# Shaping an antibody against an OsmC family protein

An arginine on one of the target's helices offers hydrogen bonds to the backbone of an antibody loop. Around it lies a helical surface of leucines, glycines and polar side chains. The target is an OsmC family protein from Actinomycetes, and the binder is an antibody Fv.

Target sequence: MGYAACFGTTLALLGQRGKLRADDAEIDSSVTLIPTDGGRFELGVDLRISLPSVTGEQAVGLVETAHQICPYSNATRGNIDVTLVVNGTRL

Starting design: VH: QVQLVQSGAEVKKPGSSVKVSCKASGYTLTSLYMHWVRQAPGQGLEWMGWIQELLEVAQYNEKFKGRVTITADKSTSTAYMELSSLRSEDTAVYYCARGSMSLAYWGQGTTVTVSS VL: DIQMTQSPSSLSASVGDRVTITCKASQNIRSKLAWYQQKPGKAPKSLISSANTLQSGVPSRFSGSGSGTDFTLTISSLQPEDFATYFCQQYLISPSTFGQGTKVEIK

All structures and outcomes here come from computation, not measurement. Binder residues are marked HC (heavy chain) or LC (light chain), and unmarked residues belong to the target. Numbering runs sequentially along each chain rather than following an antibody scheme.

## Round 1: HC L32H

HC L32, in CDR-H1, makes no lasting contact with the target. Is HC L32H predicted to be a poorer binder than the starting design?

Result: No, it is a better predicted binder and becomes the running best. The histidine finds no stable partner either, although HC L55 now rests against L14. Any benefit appears to be indirect.

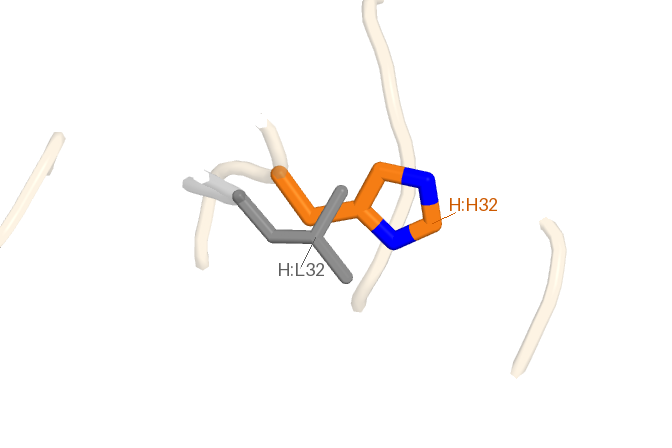
HC L32H, with no target residue near enough to draw; close-ups show old side chains in gray, new ones in orange and target residues in blue. These views use one predicted model apiece and draw its polar contacts as dashes; some don't hold up in repeat predictions, and the text doesn't count them.

## Round 2: HC S31D + HC Q52M + HC L55F + LC I93M

HC S31 hydrogen-bonds to E57 and touches V60, while HC Q52 grazes G61 and T65. HC L55 lies against L14, L62 and T65, and LC I93 against R77. How should the combined variant rank against the running best?

Result: Above it in predicted binding, so all four changes carry forward. HC F55 keeps the leucine's contacts and adds G18, L20 and G61. HC D31 leaves E57, which now bonds to HC H32, and both methionines keep their predecessors' partners. The ring plausibly suits the flat surface that glycines leave on a helix, but this round cannot assign credit.

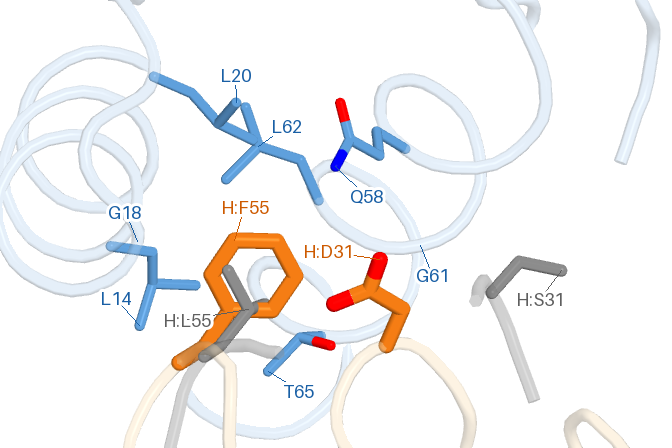
HC L55F and HC S31D with L14, G18, L20, Q58, G61, L62 and T65.

## Round 3: HC F55W

HC F55, in CDR-H2, covers that leucine and glycine patch while its backbone bonds to R17. Does tryptophan make the binder stick better in the model?

Result: No, predicted binding is far worse. The variant cannot be placed reliably on the target, perhaps because the double ring is too large.

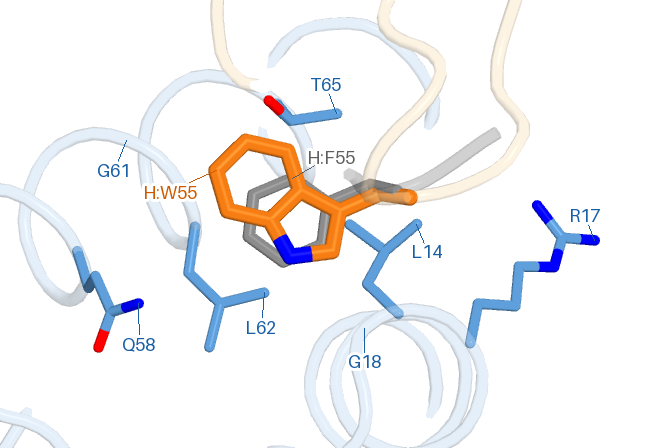
HC F55W with L14, R17, G18, Q58, G61, L62 and T65.

## Round 4: HC H32L + HC M52Q + HC F55L + LC M93I

HC H32 bonds to E57, HC M52 brushes G61 and T65, HC F55 covers the patch, and LC M93 meets R77. Is restoring their starting residues expected to give a poorer binder?

Result: Yes, a far poorer one by prediction. The E57 bond disappears, as do HC position 55's contacts with G18, L20 and G61. The losses may add up, and the remaining HC D31 does not preserve the earlier gain alone.

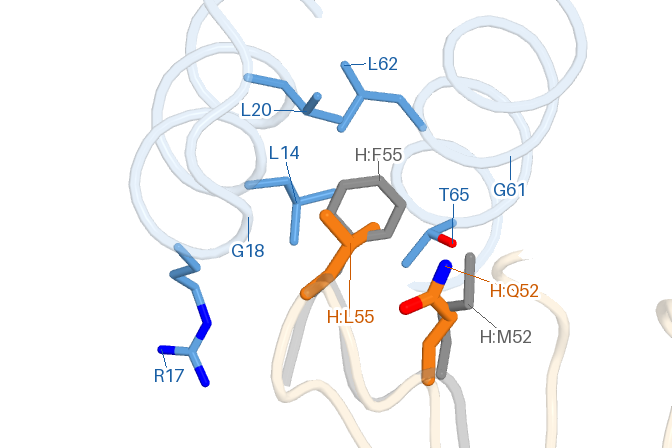
HC F55L and HC M52Q with L14, R17, G18, L20, G61, L62 and T65.

## Round 5: LC L92T

LC L92, in CDR-L3, only skims loop residues R77 and G78. Where should a threonine variant rank?

Result: Below the running best in predicted binding. Threonine grazes only R77, while LC K32 gains a bond to the backbone of the target's L91. Such light contacts do not explain the drop.

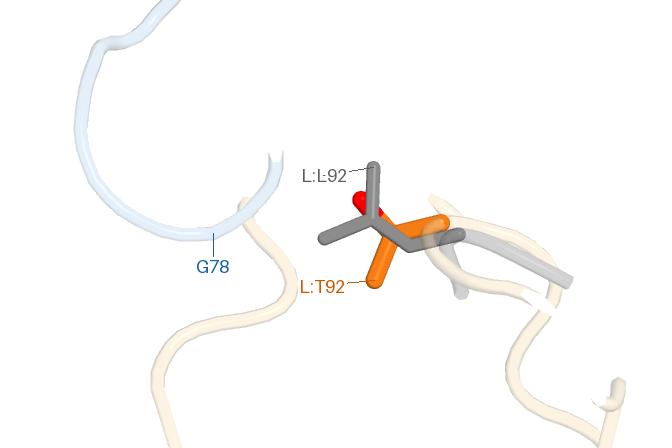
LC L92T beside G78.

## Round 6: LC R30T

LC R30, in CDR-L1, forms a salt bridge with D81 on a target strand. Does threonine improve modelled binding?

Result: No, modelled binding stays roughly where it was, and the arginine remains. Threonine hardly reaches D81, suggesting that the salt bridge is worth little, as is common where water competes for the charges.

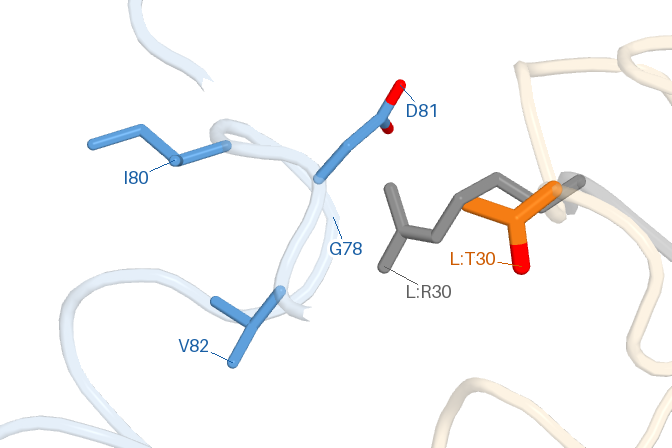
LC R30T with G78, I80, D81 and V82.

## Round 7: HC F55L

HC F55 touches L14, G18, L20, G61, L62 and T65. Is a return to leucine, with nothing else changed, predicted to bind more poorly?

Result: Yes, it is a poorer predicted binder. The backbone bond to R17 survives, but contact with G18, L20 and G61 goes. This supports a share of the round 2 gain for phenylalanine, which seems to fit the patch better than leucine does.

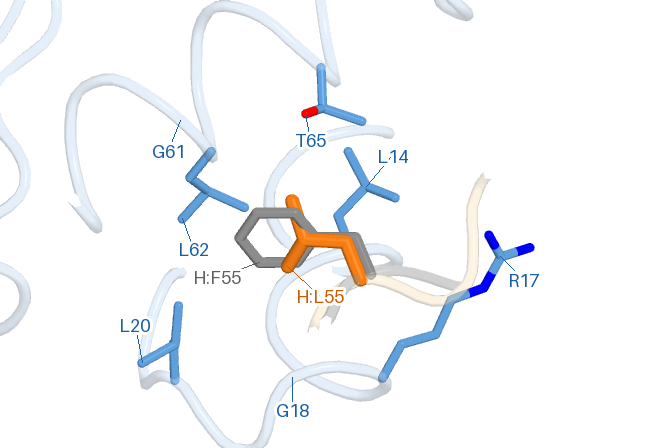
HC F55L with L14, R17, G18, L20, G61, L62 and T65.

## Round 8: HC F55Y

Tyrosine adds a hydroxyl to the HC F55 ring, which sits among L14, L20, G61 and L62. How should this variant rank?

Result: Far below the running best in predicted binding. Most contacts persist, but G61 is lost, along with the bond from HC H32 to E57. The hydroxyl may be hard to accommodate among leucines, shifting the loop.

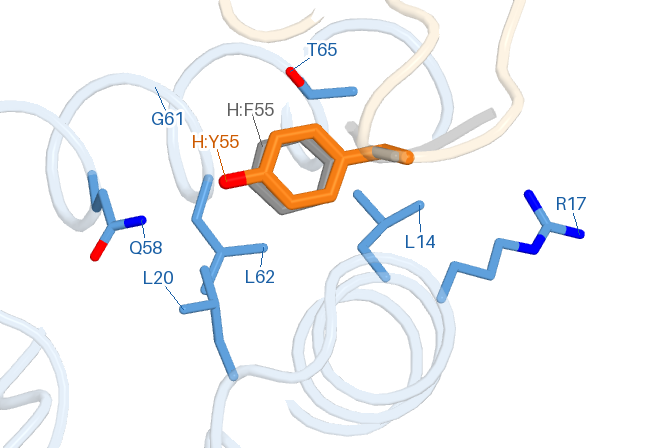
HC F55Y with L14, R17, L20, Q58, G61, L62 and T65.

## Round 9: HC Y33W + HC L54I + HC V57A + LC L92G

HC Y33 leans on E64 and hydrogen-bonds to T65. HC L54 meets G18, HC V57 meets T65, and LC L92 skims R77 and G78. Do these changes tighten predicted binding?

Result: No, they make it far worse in the model. HC W33 touches E64 and T65 without hydrogen bonds, and the other three positions keep faint contact or none. Looser packing is a plausible cause, though no single change can be blamed.

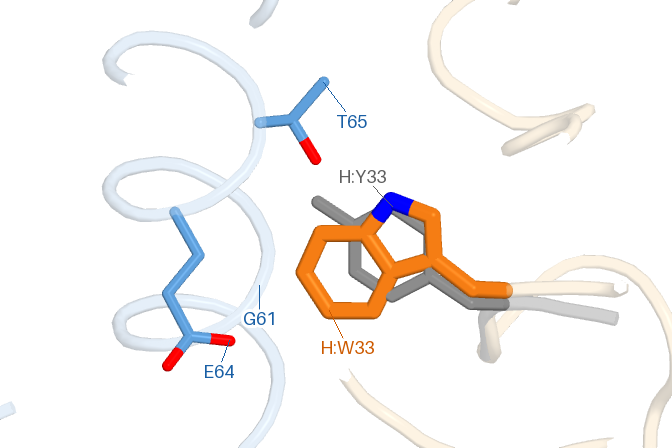
HC Y33W with G61, E64 and T65.

## Round 10: HC L54S + HC F55M + HC V57L + LC M93W

HC L54, HC F55 and HC V57 span the surface between G18 and T65, while LC M93 rests on R77. Is this variant expected to be a poorer binder?

Result: Yes, the prediction is far poorer. No dependable binding arrangement emerges, so contacts cannot tell us which change is responsible.

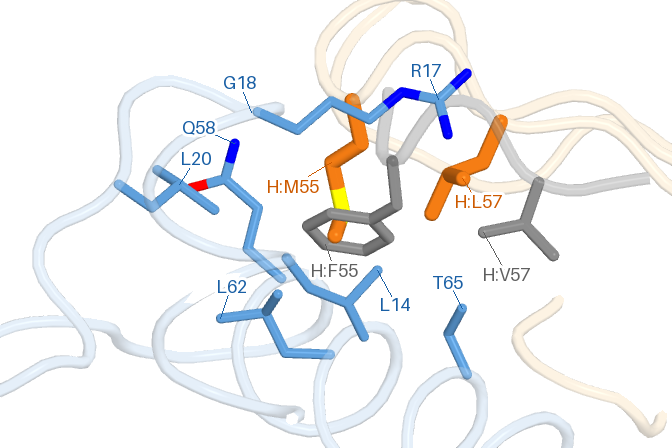
HC F55M and HC V57L with L14, R17, G18, L20, Q58, L62 and T65.

## Round 11: HC Y33F

HC Y33 lies against E64 and hydrogen-bonds to both the side chain and backbone of T65. Where should the variant without its hydroxyl rank?

Result: Above the running best in predicted binding, and it takes over. HC F33 packs against E64 and T65. Nearby, HC D31 settles against Q58, HC H32 against E57 and HC M52 against T65. Removing the hydroxyl may let the loops sit closer, outweighing the lost bonds.

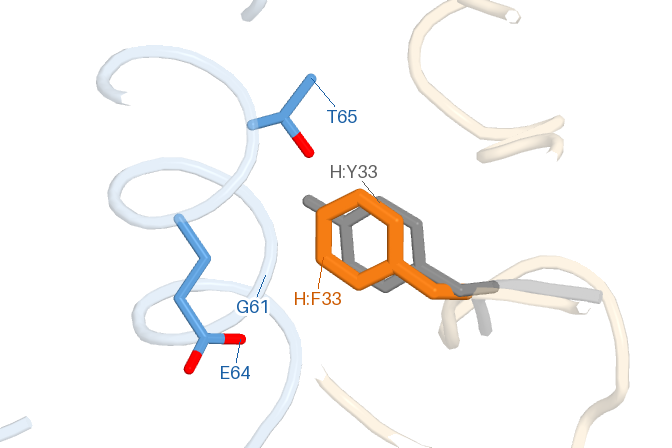
HC Y33F with G61, E64 and T65.

## Round 12: HC F33L + HC M52L + HC L54E + HC F55Y

HC F33 touches E64 and T65, HC M52 touches G61 and T65, HC L54 meets G18 and Q58, and HC F55 covers the patch. Does replacing all four help the modelled binder stick?

Result: No, predicted binding is far worse, with no trustworthy placement on the target. HC F55Y was damaging alone and probably contributes, but the other effects cannot be separated.

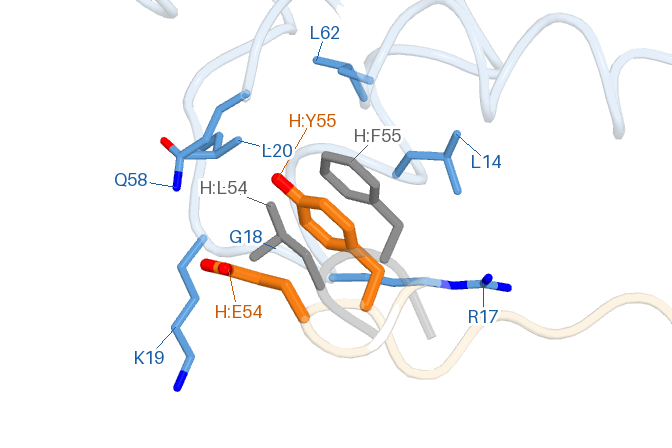
HC F55Y and HC L54E, laid onto the earlier design's pose, with L14, R17, G18, K19, L20, Q58 and L62.

## Round 13: HC F55V

Valine is much smaller than HC F55, which reaches from L14 and L20 across to L62 and T65. Is the variant a poorer predicted binder?

Result: No, it is predicted to be about equivalent, and phenylalanine stays. Valine packs only against L14 and T65, keeping the backbone bond to R17. HC L54 moves from G18 to L20, and LC R30 bonds to the backbone of G78. These adjustments may compensate in a way not seen with leucine, although that test preceded HC Y33F.

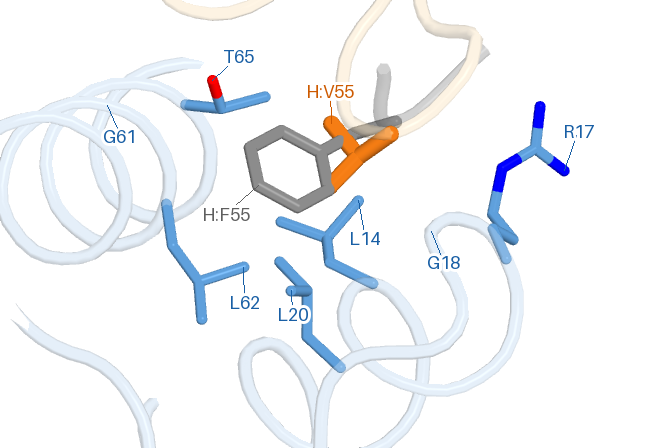
HC F55V with L14, R17, G18, L20, G61, L62 and T65.

## Round 14: HC L54W

HC L54, in CDR-H2, sits against G18 and Q58. How should a tryptophan here rank?

Result: Far below the running best in predicted binding. Tryptophan adds contact with L20 and a bond to the backbone of G18, but HC D31 loses its hold on Q58. The bulky ring may gain its contacts at the expense of the neighboring loop.

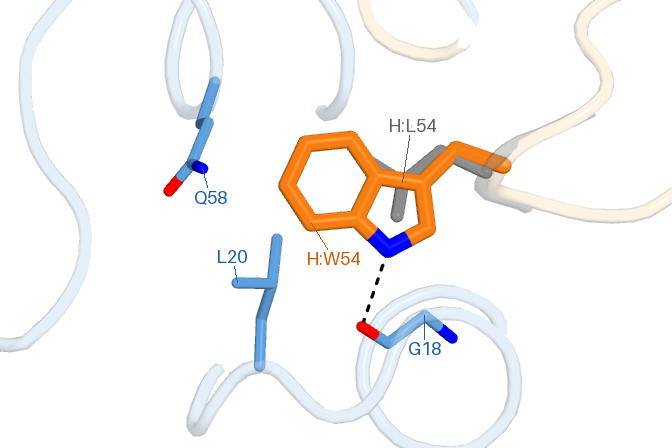
HC L54W with G18, L20 and Q58.

## Round 15: HC Q59D

HC Q59, further along CDR-H2, only brushes Q68. Does aspartate improve predicted binding?

Result: No, the prediction hardly moves, and the change is not kept. Aspartate has no consistent partner, while LC R30 gains a bond to the backbone of G78. The position looks peripheral.

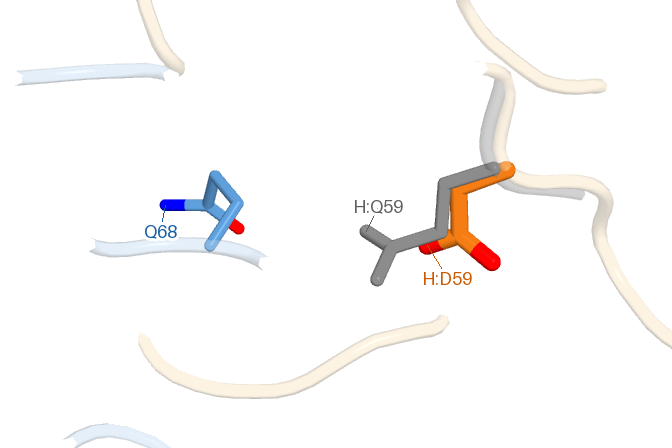
HC Q59D beside Q68.

## Round 16: HC V57P

HC V57 rests on T65, just after the two residues whose backbones bond to R17. Is the proline variant expected to bind more poorly?

Result: Yes, far more poorly in the model, which finds no convincing complex. Proline restricts the backbone and lacks an amide hydrogen, so it may distort the stretch facing R17.

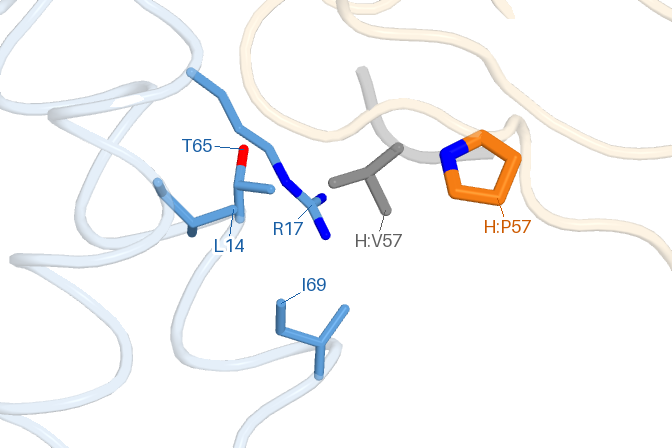
HC V57P, laid onto the earlier design's pose, with L14, R17, T65 and I69.

## Round 17: HC S100R

HC S100, in CDR-H3, hydrogen-bonds to E64. Where should an arginine variant rank?

Result: About level with the running best in predicted binding, so serine stays. Arginine lies along V60 and E64 without forming a salt bridge, and HC V57 picks up I69. The added packing may simply offset the lost bond.

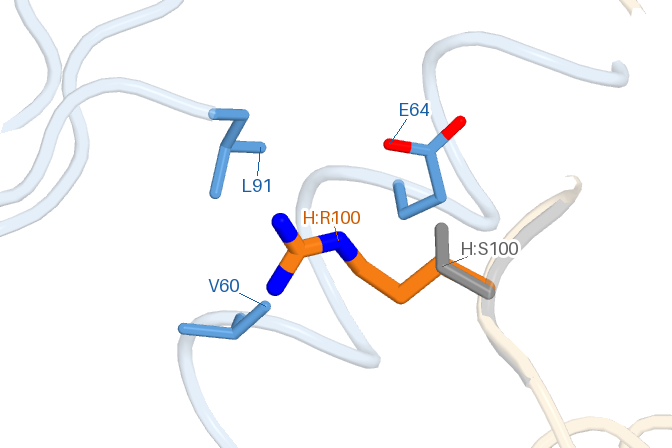
HC S100R with the target's V60, E64 and L91.

## What this target wants from a binder

The overall best is the round 11 design, carrying HC S31D + HC L32H + HC Y33F + HC Q52M + HC L55F + LC I93M. It is predicted to bind far better than the start, with a confidently modelled interface.

Final design: VH: QVQLVQSGAEVKKPGSSVKVSCKASGYTLTDHFMHWVRQAPGQGLEWMGWIMELFEVAQYNEKFKGRVTITADKSTSTAYMELSSLRSEDTAVYYCARGSMSLAYWGQGTTVTVSS VL: DIQMTQSPSSLSASVGDRVTITCKASQNIRSKLAWYQQKPGKAPKSLISSANTLQSGVPSRFSGSGSGTDFTLTISSLQPEDFATYFCQQYLMSPSTFGQGTKVEIK

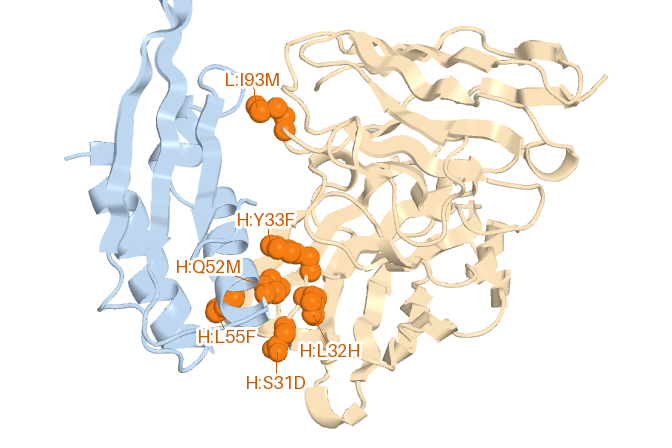
The final complex, with the target in pale blue, the binder in pale orange and side chains that differ from the start as orange spheres.

The predictions favor a snug, nonpolar fit against the target's helices, carried mainly by CDR-H1 and CDR-H2. Phenylalanine suits HC position 55 over the leucine and glycine patch. Valine does about as well and leucine worse, so size alone is no guide. At HC position 33, phenylalanine against E64 and T65 beats a hydrogen-bonding tyrosine.

Around these rings, the favored design keeps the backbones of HC F55 and HC E56 bonded to R17, flanked by the moderate nonpolar side chains of HC M52, HC L54 and HC V57. Polar HC D31 and HC H32 meet Q58 and E57. HC W50 and HC M101 contact Q68 but were never varied. Near R77, leucine is preferred to threonine at LC position 92.

LC R30, HC Q59 and HC S100 each tolerate the one replacement tried. The predictions argue against tyrosine or tryptophan at HC position 55, tryptophan at HC position 54 and proline at HC position 57.